# A nanobody against an alphaproteobacterial aldolase

The starting design is a 116-residue nanobody whose three binding loops, CDR1, CDR2 and CDR3, rest on a largely helical patch of an aldolase from Alphaproteobacteria. Nothing here was measured: all structures and binding effects are computed.

Target sequence: MSFDDRKKASEKKFEMDQQSMFKIEARASKLIGAWAAEKMGLEGDAIAEYAKEVVVANLDEPGYDDVKRKLMGDFSEYEVSVSEHEIDHMIIKFVEMATEQVLQDTKG

Starting nanobody: EVKLVESGGGLVQPGGSLRLSCAASGSLSDLLATGWYRQTPGKQRDLVADIFVNGRANYGDSVKGRFTISRDNTKNTVYLQMNSLKPEDTAVYYCYGMDFGLDEYWGQGTQVTVSS

Backbone model:
Amino acid sequence: MSFDDRKKASEKKFEMDQQSMFKIEARASKLIGAWAAEKMGLEGDAIAEYAKEVVVANLDEPGYDDVKRKLMGDFSEYEVSVSEHEIDHMIIKFVEMATEQVLQDTKG
Amino acid sequence: EVKLVESGGGLVQPGGSLRLSCAASGSLSDLLATGWYRQTPGKQRDLVADIFVNGRANYGDSVKGRFTISRDNTKNTVYLQMNSLKPEDTAVYYCYGMDFGLDEYWGQGTQVTVSS
Repeated sequence: MSFDDRKKASEKKFEMDQQSMFKIEARASKLIGAWAAEKMGLEGDAIAEYAKEVVVANLDEPGYDDVKRKLMGDFSEYEVSVSEHEIDHMIIKFVEMATEQVLQDTKG
Repeated sequence: EVKLVESGGGLVQPGGSLRLSCAASGSLSDLLATGWYRQTPGKQRDLVADIFVNGRANYGDSVKGRFTISRDNTKNTVYLQMNSLKPEDTAVYYCYGMDFGLDEYWGQGTQVTVSS
């Protein structure tokens, strides 16, 4: 196997991993957003609309810093008593759920 | 359910240009991502370009600097401007969409052939 063949294989795996990670982040952000919407007392279509806002907030940078920043601001506005530590915990939980869901869909 | 319809494919000489269009049956703001993939016989579909609902675009390495993706939300249409075309760009080009539920939608494909 040449150096070029190893580079091609690594690059293809990297692309597949990045697409899976993007789907995981988008799904996690949607789950986080629905949870946060319920904490803020939103109902019906407003839950789905807020979840979309959280997904869009996640598009600017990899990771969940933008999501966390949005939730802290919105919780402050809605007077929701949820700590930064609890938000961090819920992000971890929903990332795990999203990972399982995305891998199940990909295996499909 | 979103339907995607491509147009604008055809035969072009090397160095030429084409503009692909993809009309969506619904609002582009309901799609998290839209874009273009291409496929040659016997190979997997490769990302050409996509654009997120917030306007950020991504490009495959082989097309950076030559192709530009854009969208018109009022016409619910995504465009791929392809400049400096090479024979290696010959493929079936598929419009692609992903909604916020991560369901994926594909168009029927349009042939692009770059040949002397």

Residues are numbered sequentially along each chain, not by an antibody scheme. In CDR1, Leu32 lies against target Phe22, Val55 and Leu59, and Asp30 forms a salt bridge with target Lys52. In CDR2, Phe52 meets target Phe22, while Asn54 and Arg56 hydrogen-bond to the target loop holding Leu59 and Asp60. In CDR3, Phe100 covers target Lys52, Val55 and Val56, while Met98, Gly101, Leu102 and Glu104 line the helix bearing target Lys23 and Arg27.

Every substitution is in the binder. Each variant is built on and compared with the reference, the best design up to that point.

## The target's helical face, from Gln19 to Lys30

Problem: Binder Phe52 rests on target Phe22. Is the target predicted to be bound less tightly after F52R?

Solution: No, more tightly, and this variant becomes the reference. Arg52 still lies against Phe22. Binder Ala33 and Leu47 now reach target Phe22 and Gln19, and the Gly101 backbone bonds to target Lys30, though Phe100 leaves target Val55. The gain may come from this resettling more than from arginine's own contacts.

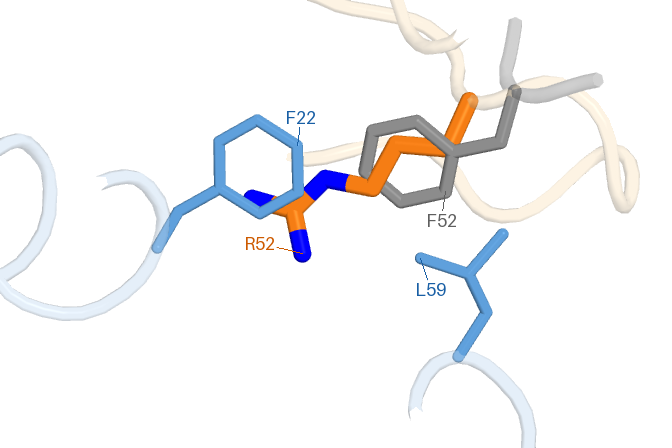
F52R beside target Phe22 and Leu59, with the old side chain gray, the new one orange and target residues blue. Here and below, any dashes link polar atoms that lie close in one sampled model; a bond that most other predictions lack is treated as absent in the text.

Problem: Binder Leu102 touches target Ala26, Arg27 and Lys30. After L102Y, how well is the binder expected to bind?

Solution: Probably less well, so Leu102 stays. Tyrosine keeps those neighbours and adds a hydrogen bond to the Ala26 backbone, while target Lys30 switches its bond from the backbone of binder Gly101 to that of Phe100. The contacts do not explain the decline.

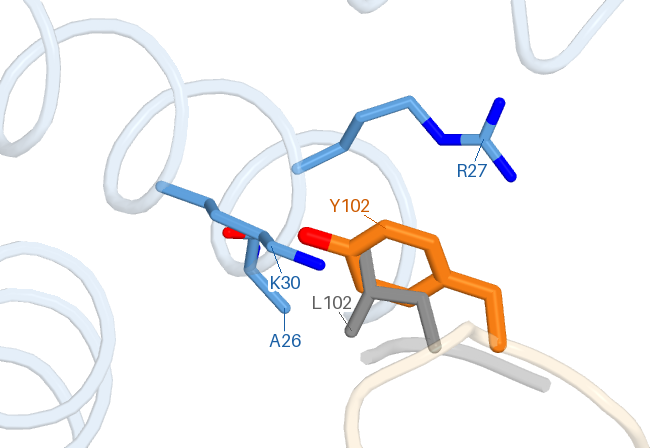
L102Y beside target Ala26, Arg27 and Lys30.

Problem: Binder Ala33 touches target Phe22, and the Gly101 backbone bonds to target Lys30. Does A33R/G101D leave predicted binding unchanged?

Solution: No, it goes up, and both substitutions enter the reference. The pose shifts, with Arg33 on Phe22 and Asp101 in a salt bridge with Lys30. Binder Tyr96 bonds to target Gln19, and Phe100 regains target Val55 and bonds to Lys30, while Leu47 and Leu102 lose contacts. Charge pairing plausibly helps, but neither substitution can be credited alone.

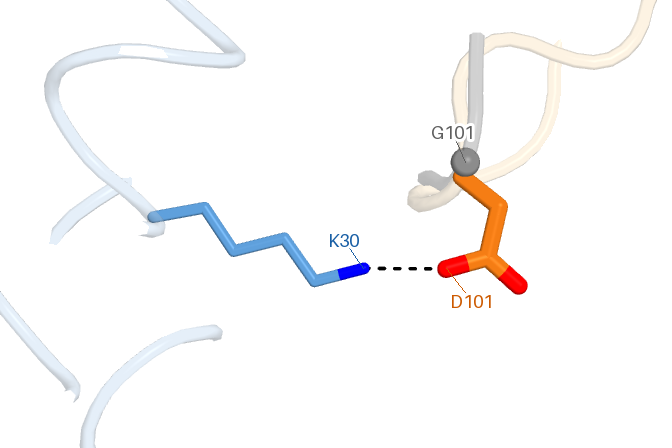
G101D beside target Lys30, with the old binder laid onto the new pose.

Problem: Binder Leu32 sits among target Phe22, Val55 and Leu59. Should I expect L32N to boost binding?

Solution: No, expect a steep decline, and the reference stands. No reliable binding arrangement emerges for this variant. A polar amide is probably a poor replacement for leucine among three hydrophobic side chains.

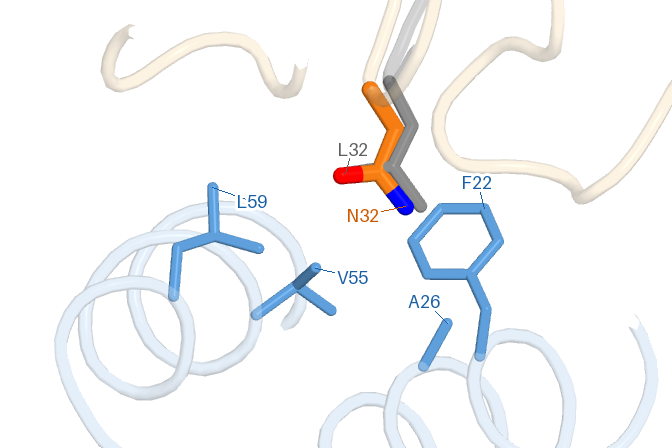
L32N beside target Phe22, Ala26, Val55 and Leu59.

Problem: Binder Arg33 lies on target Phe22, and Tyr96 hydrogen-bonds to target Gln19. Is the target predicted to be bound less tightly after R33V/Y96H?

Solution: Yes, less tightly, so neither is kept. Val33 still meets Phe22, but His96 has no lasting contact. Binder Tyr37 now touches Gln19, and Arg56 bonds to the backbone of target Leu59. Losing the Gln19 hydrogen bond may be the cost, though the two effects cannot be separated.

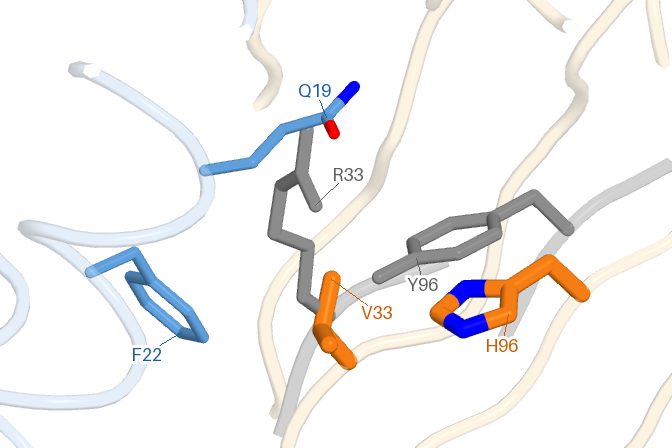
R33V/Y96H beside target Gln19 and Phe22.

Problem: Binder Asp101 forms a salt bridge with target Lys30. After D101T, how well is the binder expected to bind?

Solution: Probably less well, and Asp101 remains. Threonine only grazes Lys30, and binder Leu102 loses target Lys23. A neutral hydroxyl presumably cannot match a carboxylate's attraction to lysine.

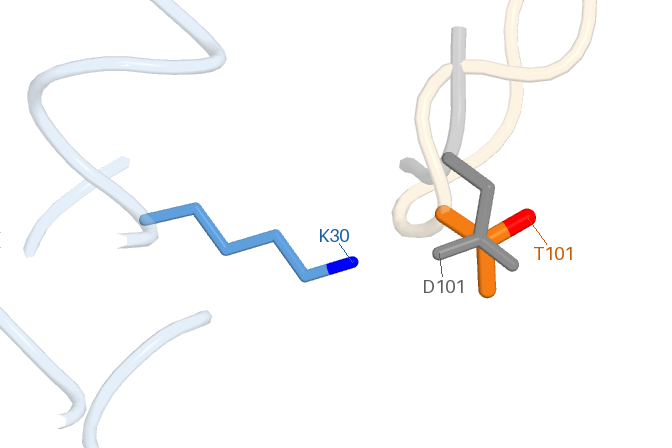
D101T beside target Lys30.

## Around target Leu59 and Phe22

Problem: Binder Asn54 rests on target Leu59 and hydrogen-bonds to target Asp60. Does N54I leave predicted binding unchanged?

Solution: No, it falls sharply, and the variant is dropped. The complex can no longer be modelled with confidence. Isoleucine has no side-chain donor for Asp60, which suggests that this hydrogen bond helps position CDR2.

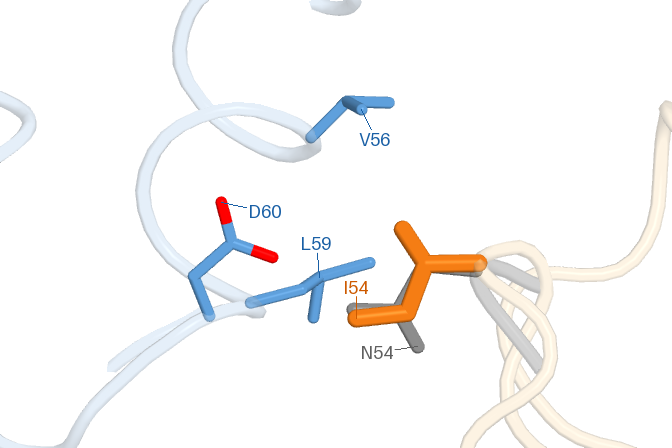
N54I beside target Val56, Leu59 and Asp60.

Problem: Binder Leu32 contacts target Phe22, Val55 and Leu59. Should I expect L32P to boost binding?

Solution: No, expect a large decline, so Leu32 stays. Proline merely brushes Leu59, and binder Tyr96 and Leu102 lose target Gln19 and Lys23, respectively. Although nonpolar, proline is probably too short to fill the space, and it may distort the loop.

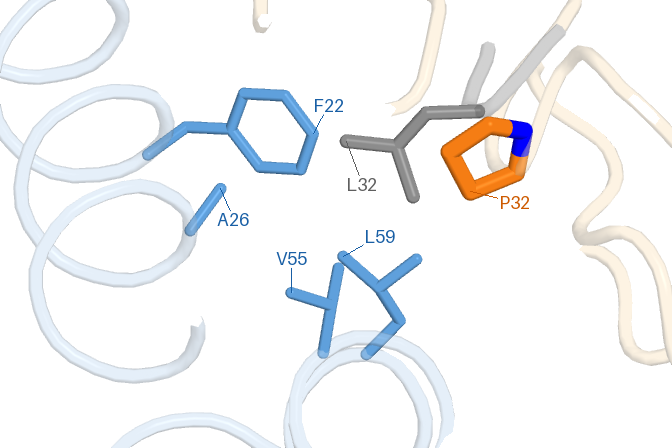
L32P beside target Phe22, Ala26, Val55 and Leu59.

Problem: Binder Arg33 lies against target Phe22. Is the target predicted to be bound less tightly after R33Q?

Solution: No, much more tightly, and this variant becomes the reference. Gln33 keeps the Phe22 contact and hydrogen-bonds to target Gln19, while binder Glu104 gives up its bond to that residue. Glutamine seems to have the right reach for both partners, and removing a positive charge near target Lys23 may also help.

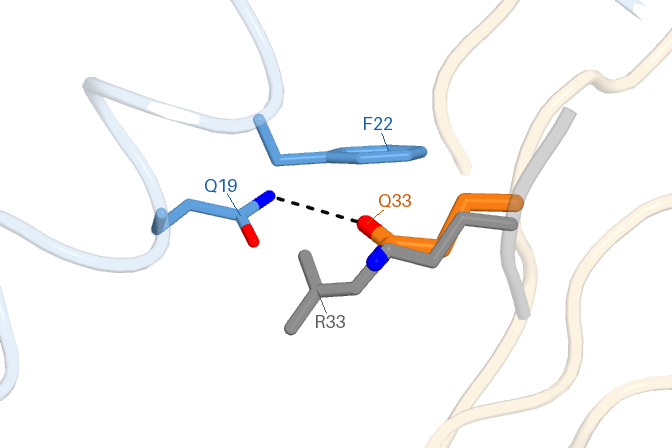
R33Q beside target Gln19 and Phe22.

Problem: Binder Arg52 now touches target Phe22 and Leu59 and bonds to the Leu59 backbone. After R52S, how well is the binder expected to bind?

Solution: Probably about as well as before, and the reference keeps Arg52. Serine hardly reaches either residue, so arginine's contacts appear dispensable in this setting.

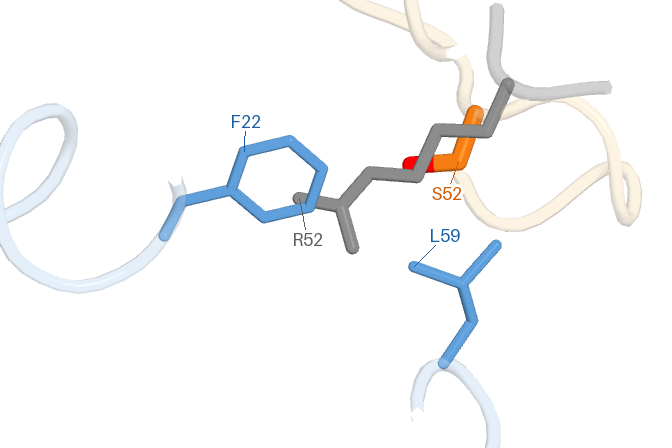
R52S beside target Phe22 and Leu59.

Problem: Binder Ser29 grazes target Lys52, and Met98 lies on target Phe22 and Lys23. Does S29E/M98E leave predicted binding unchanged?

Solution: No, it drops steeply, and both are discarded. Each glutamate only skims the old partners. Hydrogen bonds from binder Arg52, Phe100 and Asp101 to target Leu59, Lys30 and Arg27, respectively, also disappear. A charge against the Phe22 ring is a plausible cause, but S29E may share the blame.

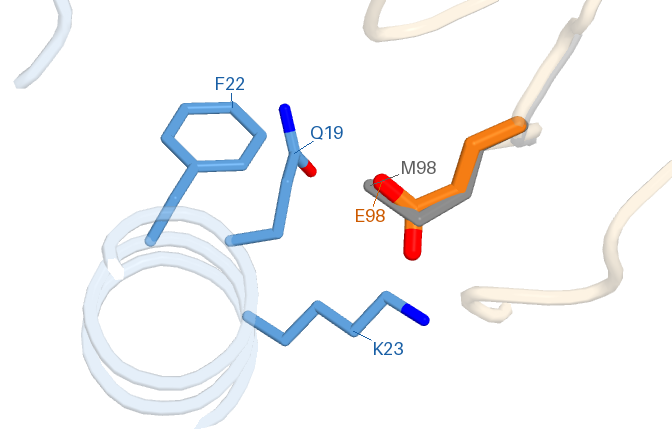
M98E beside target Gln19, Phe22 and Lys23.

Problem: Binder Ser29 is just within reach of target Lys52, while Arg52 contacts target Phe22 and Leu59, including the Leu59 backbone. Should I expect S29A/R52Y to boost binding?

Solution: No, expect about the same binding, and the reference stands. Ala29 makes no steady contact, and Tyr52 covers both hydrophobic residues without the hydrogen bond. Unless their effects cancel, both positions seem tolerant of these substitutions.

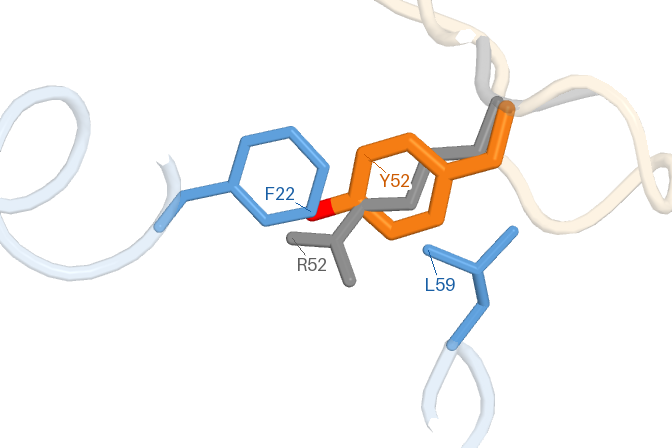
R52Y beside target Phe22 and Leu59.

Problem: Binder Met98 rests on target Phe22 and Lys23. Is the target predicted to be bound less tightly after M98L?

Solution: No, about equally tightly, and Met98 is retained. Leucine touches the same residues, suggesting that either nonpolar chain suits the ring and the hydrocarbon stem of lysine.

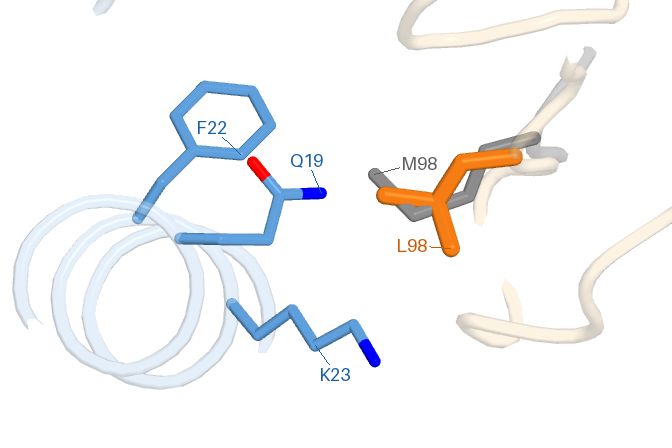
M98L beside target Gln19, Phe22 and Lys23.

## Target Val56 to Asp60, and Lys30

Problem: Binder Asn54 touches target Leu59 and bonds to target Asp60. After N54F, how well is the binder expected to bind?

Solution: Probably far less well, so Asn54 stays. The ring settles on target Val56 instead, and the backbone of binder Asp101 loses its bond to target Arg27. As with isoleucine, extra hydrophobic surface apparently cannot replace the bond to Asp60.

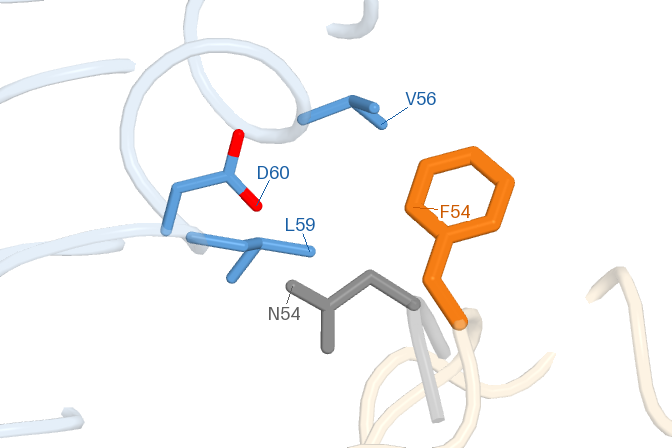
N54F beside target Val56, Leu59 and Asp60.

Problem: With Gln33 in the reference, binder Asp101 pairs with target Lys30 and bonds through its backbone to target Arg27. Does D101T leave predicted binding unchanged here?

Solution: No, it goes down sharply, and Asp101 is kept. Threonine scarcely meets Lys30 and loses the Arg27 bond, while binder Arg52 and Phe100 lose their hydrogen bonds to target Leu59 and Lys30. The salt bridge may steady a wider network in this reference, which would explain the larger penalty.

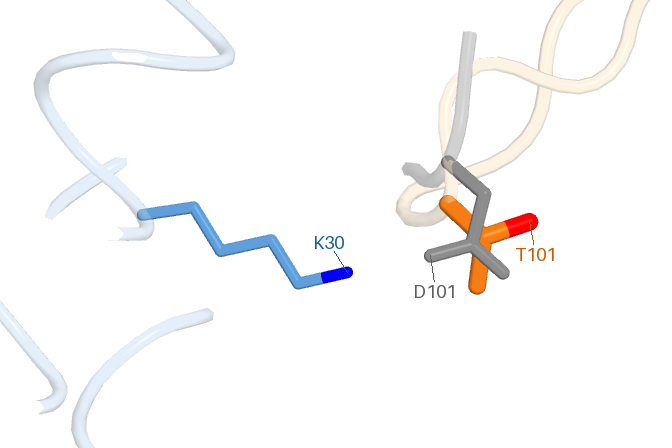
D101T beside target Lys30.

Problem: Binder Val53 lightly brushes target Val56 and Leu59. Should I expect V53T to boost binding?

Solution: No, expect no real change, and Val53 remains. Threonine has a similar shape and makes the same marginal contacts, so its hydroxyl probably matters little here.

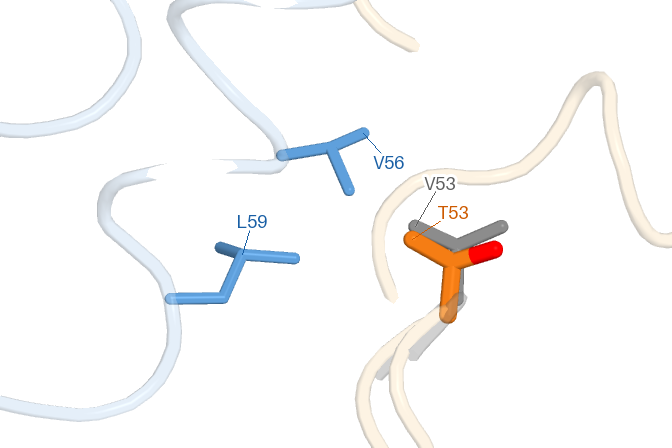
V53T beside target Val56 and Leu59.

## What this target wants from a binder

The best design overall differs from the start by A33Q/F52R/G101D. Its interface is modelled with confidence, and it is predicted to bind far better than the starting nanobody.

Final nanobody: EVKLVESGGGLVQPGGSLRLSCAASGSLSDLLQTGWYRQTPGKQRDLVADIRVNGRANYGDSVKGRFTISRDNTKNTVYLQMNSLKPEDTAVYYCYGMDFDLDEYWGQGTQVTVSS

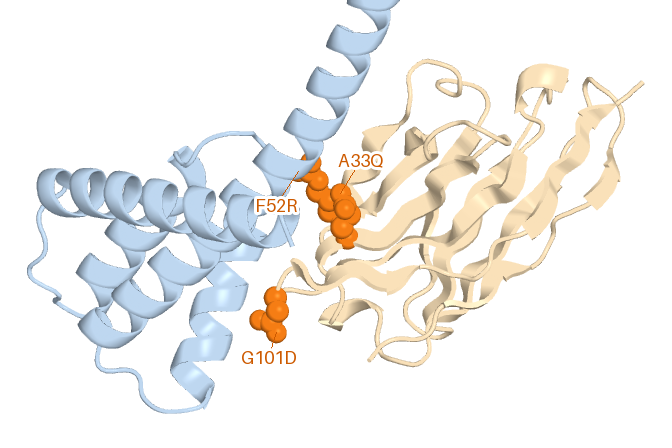
The whole final complex, with the target pale blue, the binder pale orange and the side chains that differ from the start as orange spheres.

The predictions favor a hydrophobic centre with well-placed polar partners around it. At the centre, binder Leu32 fills the space among target Phe22, Val55 and Leu59, and methionine or leucine at binder position 98 covers target Phe22 and Lys23. Around it, they favor the amide of Gln33 for target Gln19, the amide of Asn54 for target Asp60, and the negative charge of Asp101 for target Lys30.

Binder Asp30, Phe100 and Glu104 also hold contacts but were never varied, and Tyr96 changed only as part of a pair. Binder position 52 appears permissive in the final setting, and position 53 accepts threonine.

The predictions argue against asparagine or proline at binder position 32, large hydrophobic residues at 54, threonine at 101, tyrosine at 102, and the pairs R33V/Y96H and S29E/M98E. Above all, they favor keeping Leu32 in its hydrophobic niche and preserving the polar links to target Gln19, Lys30 and Asp60.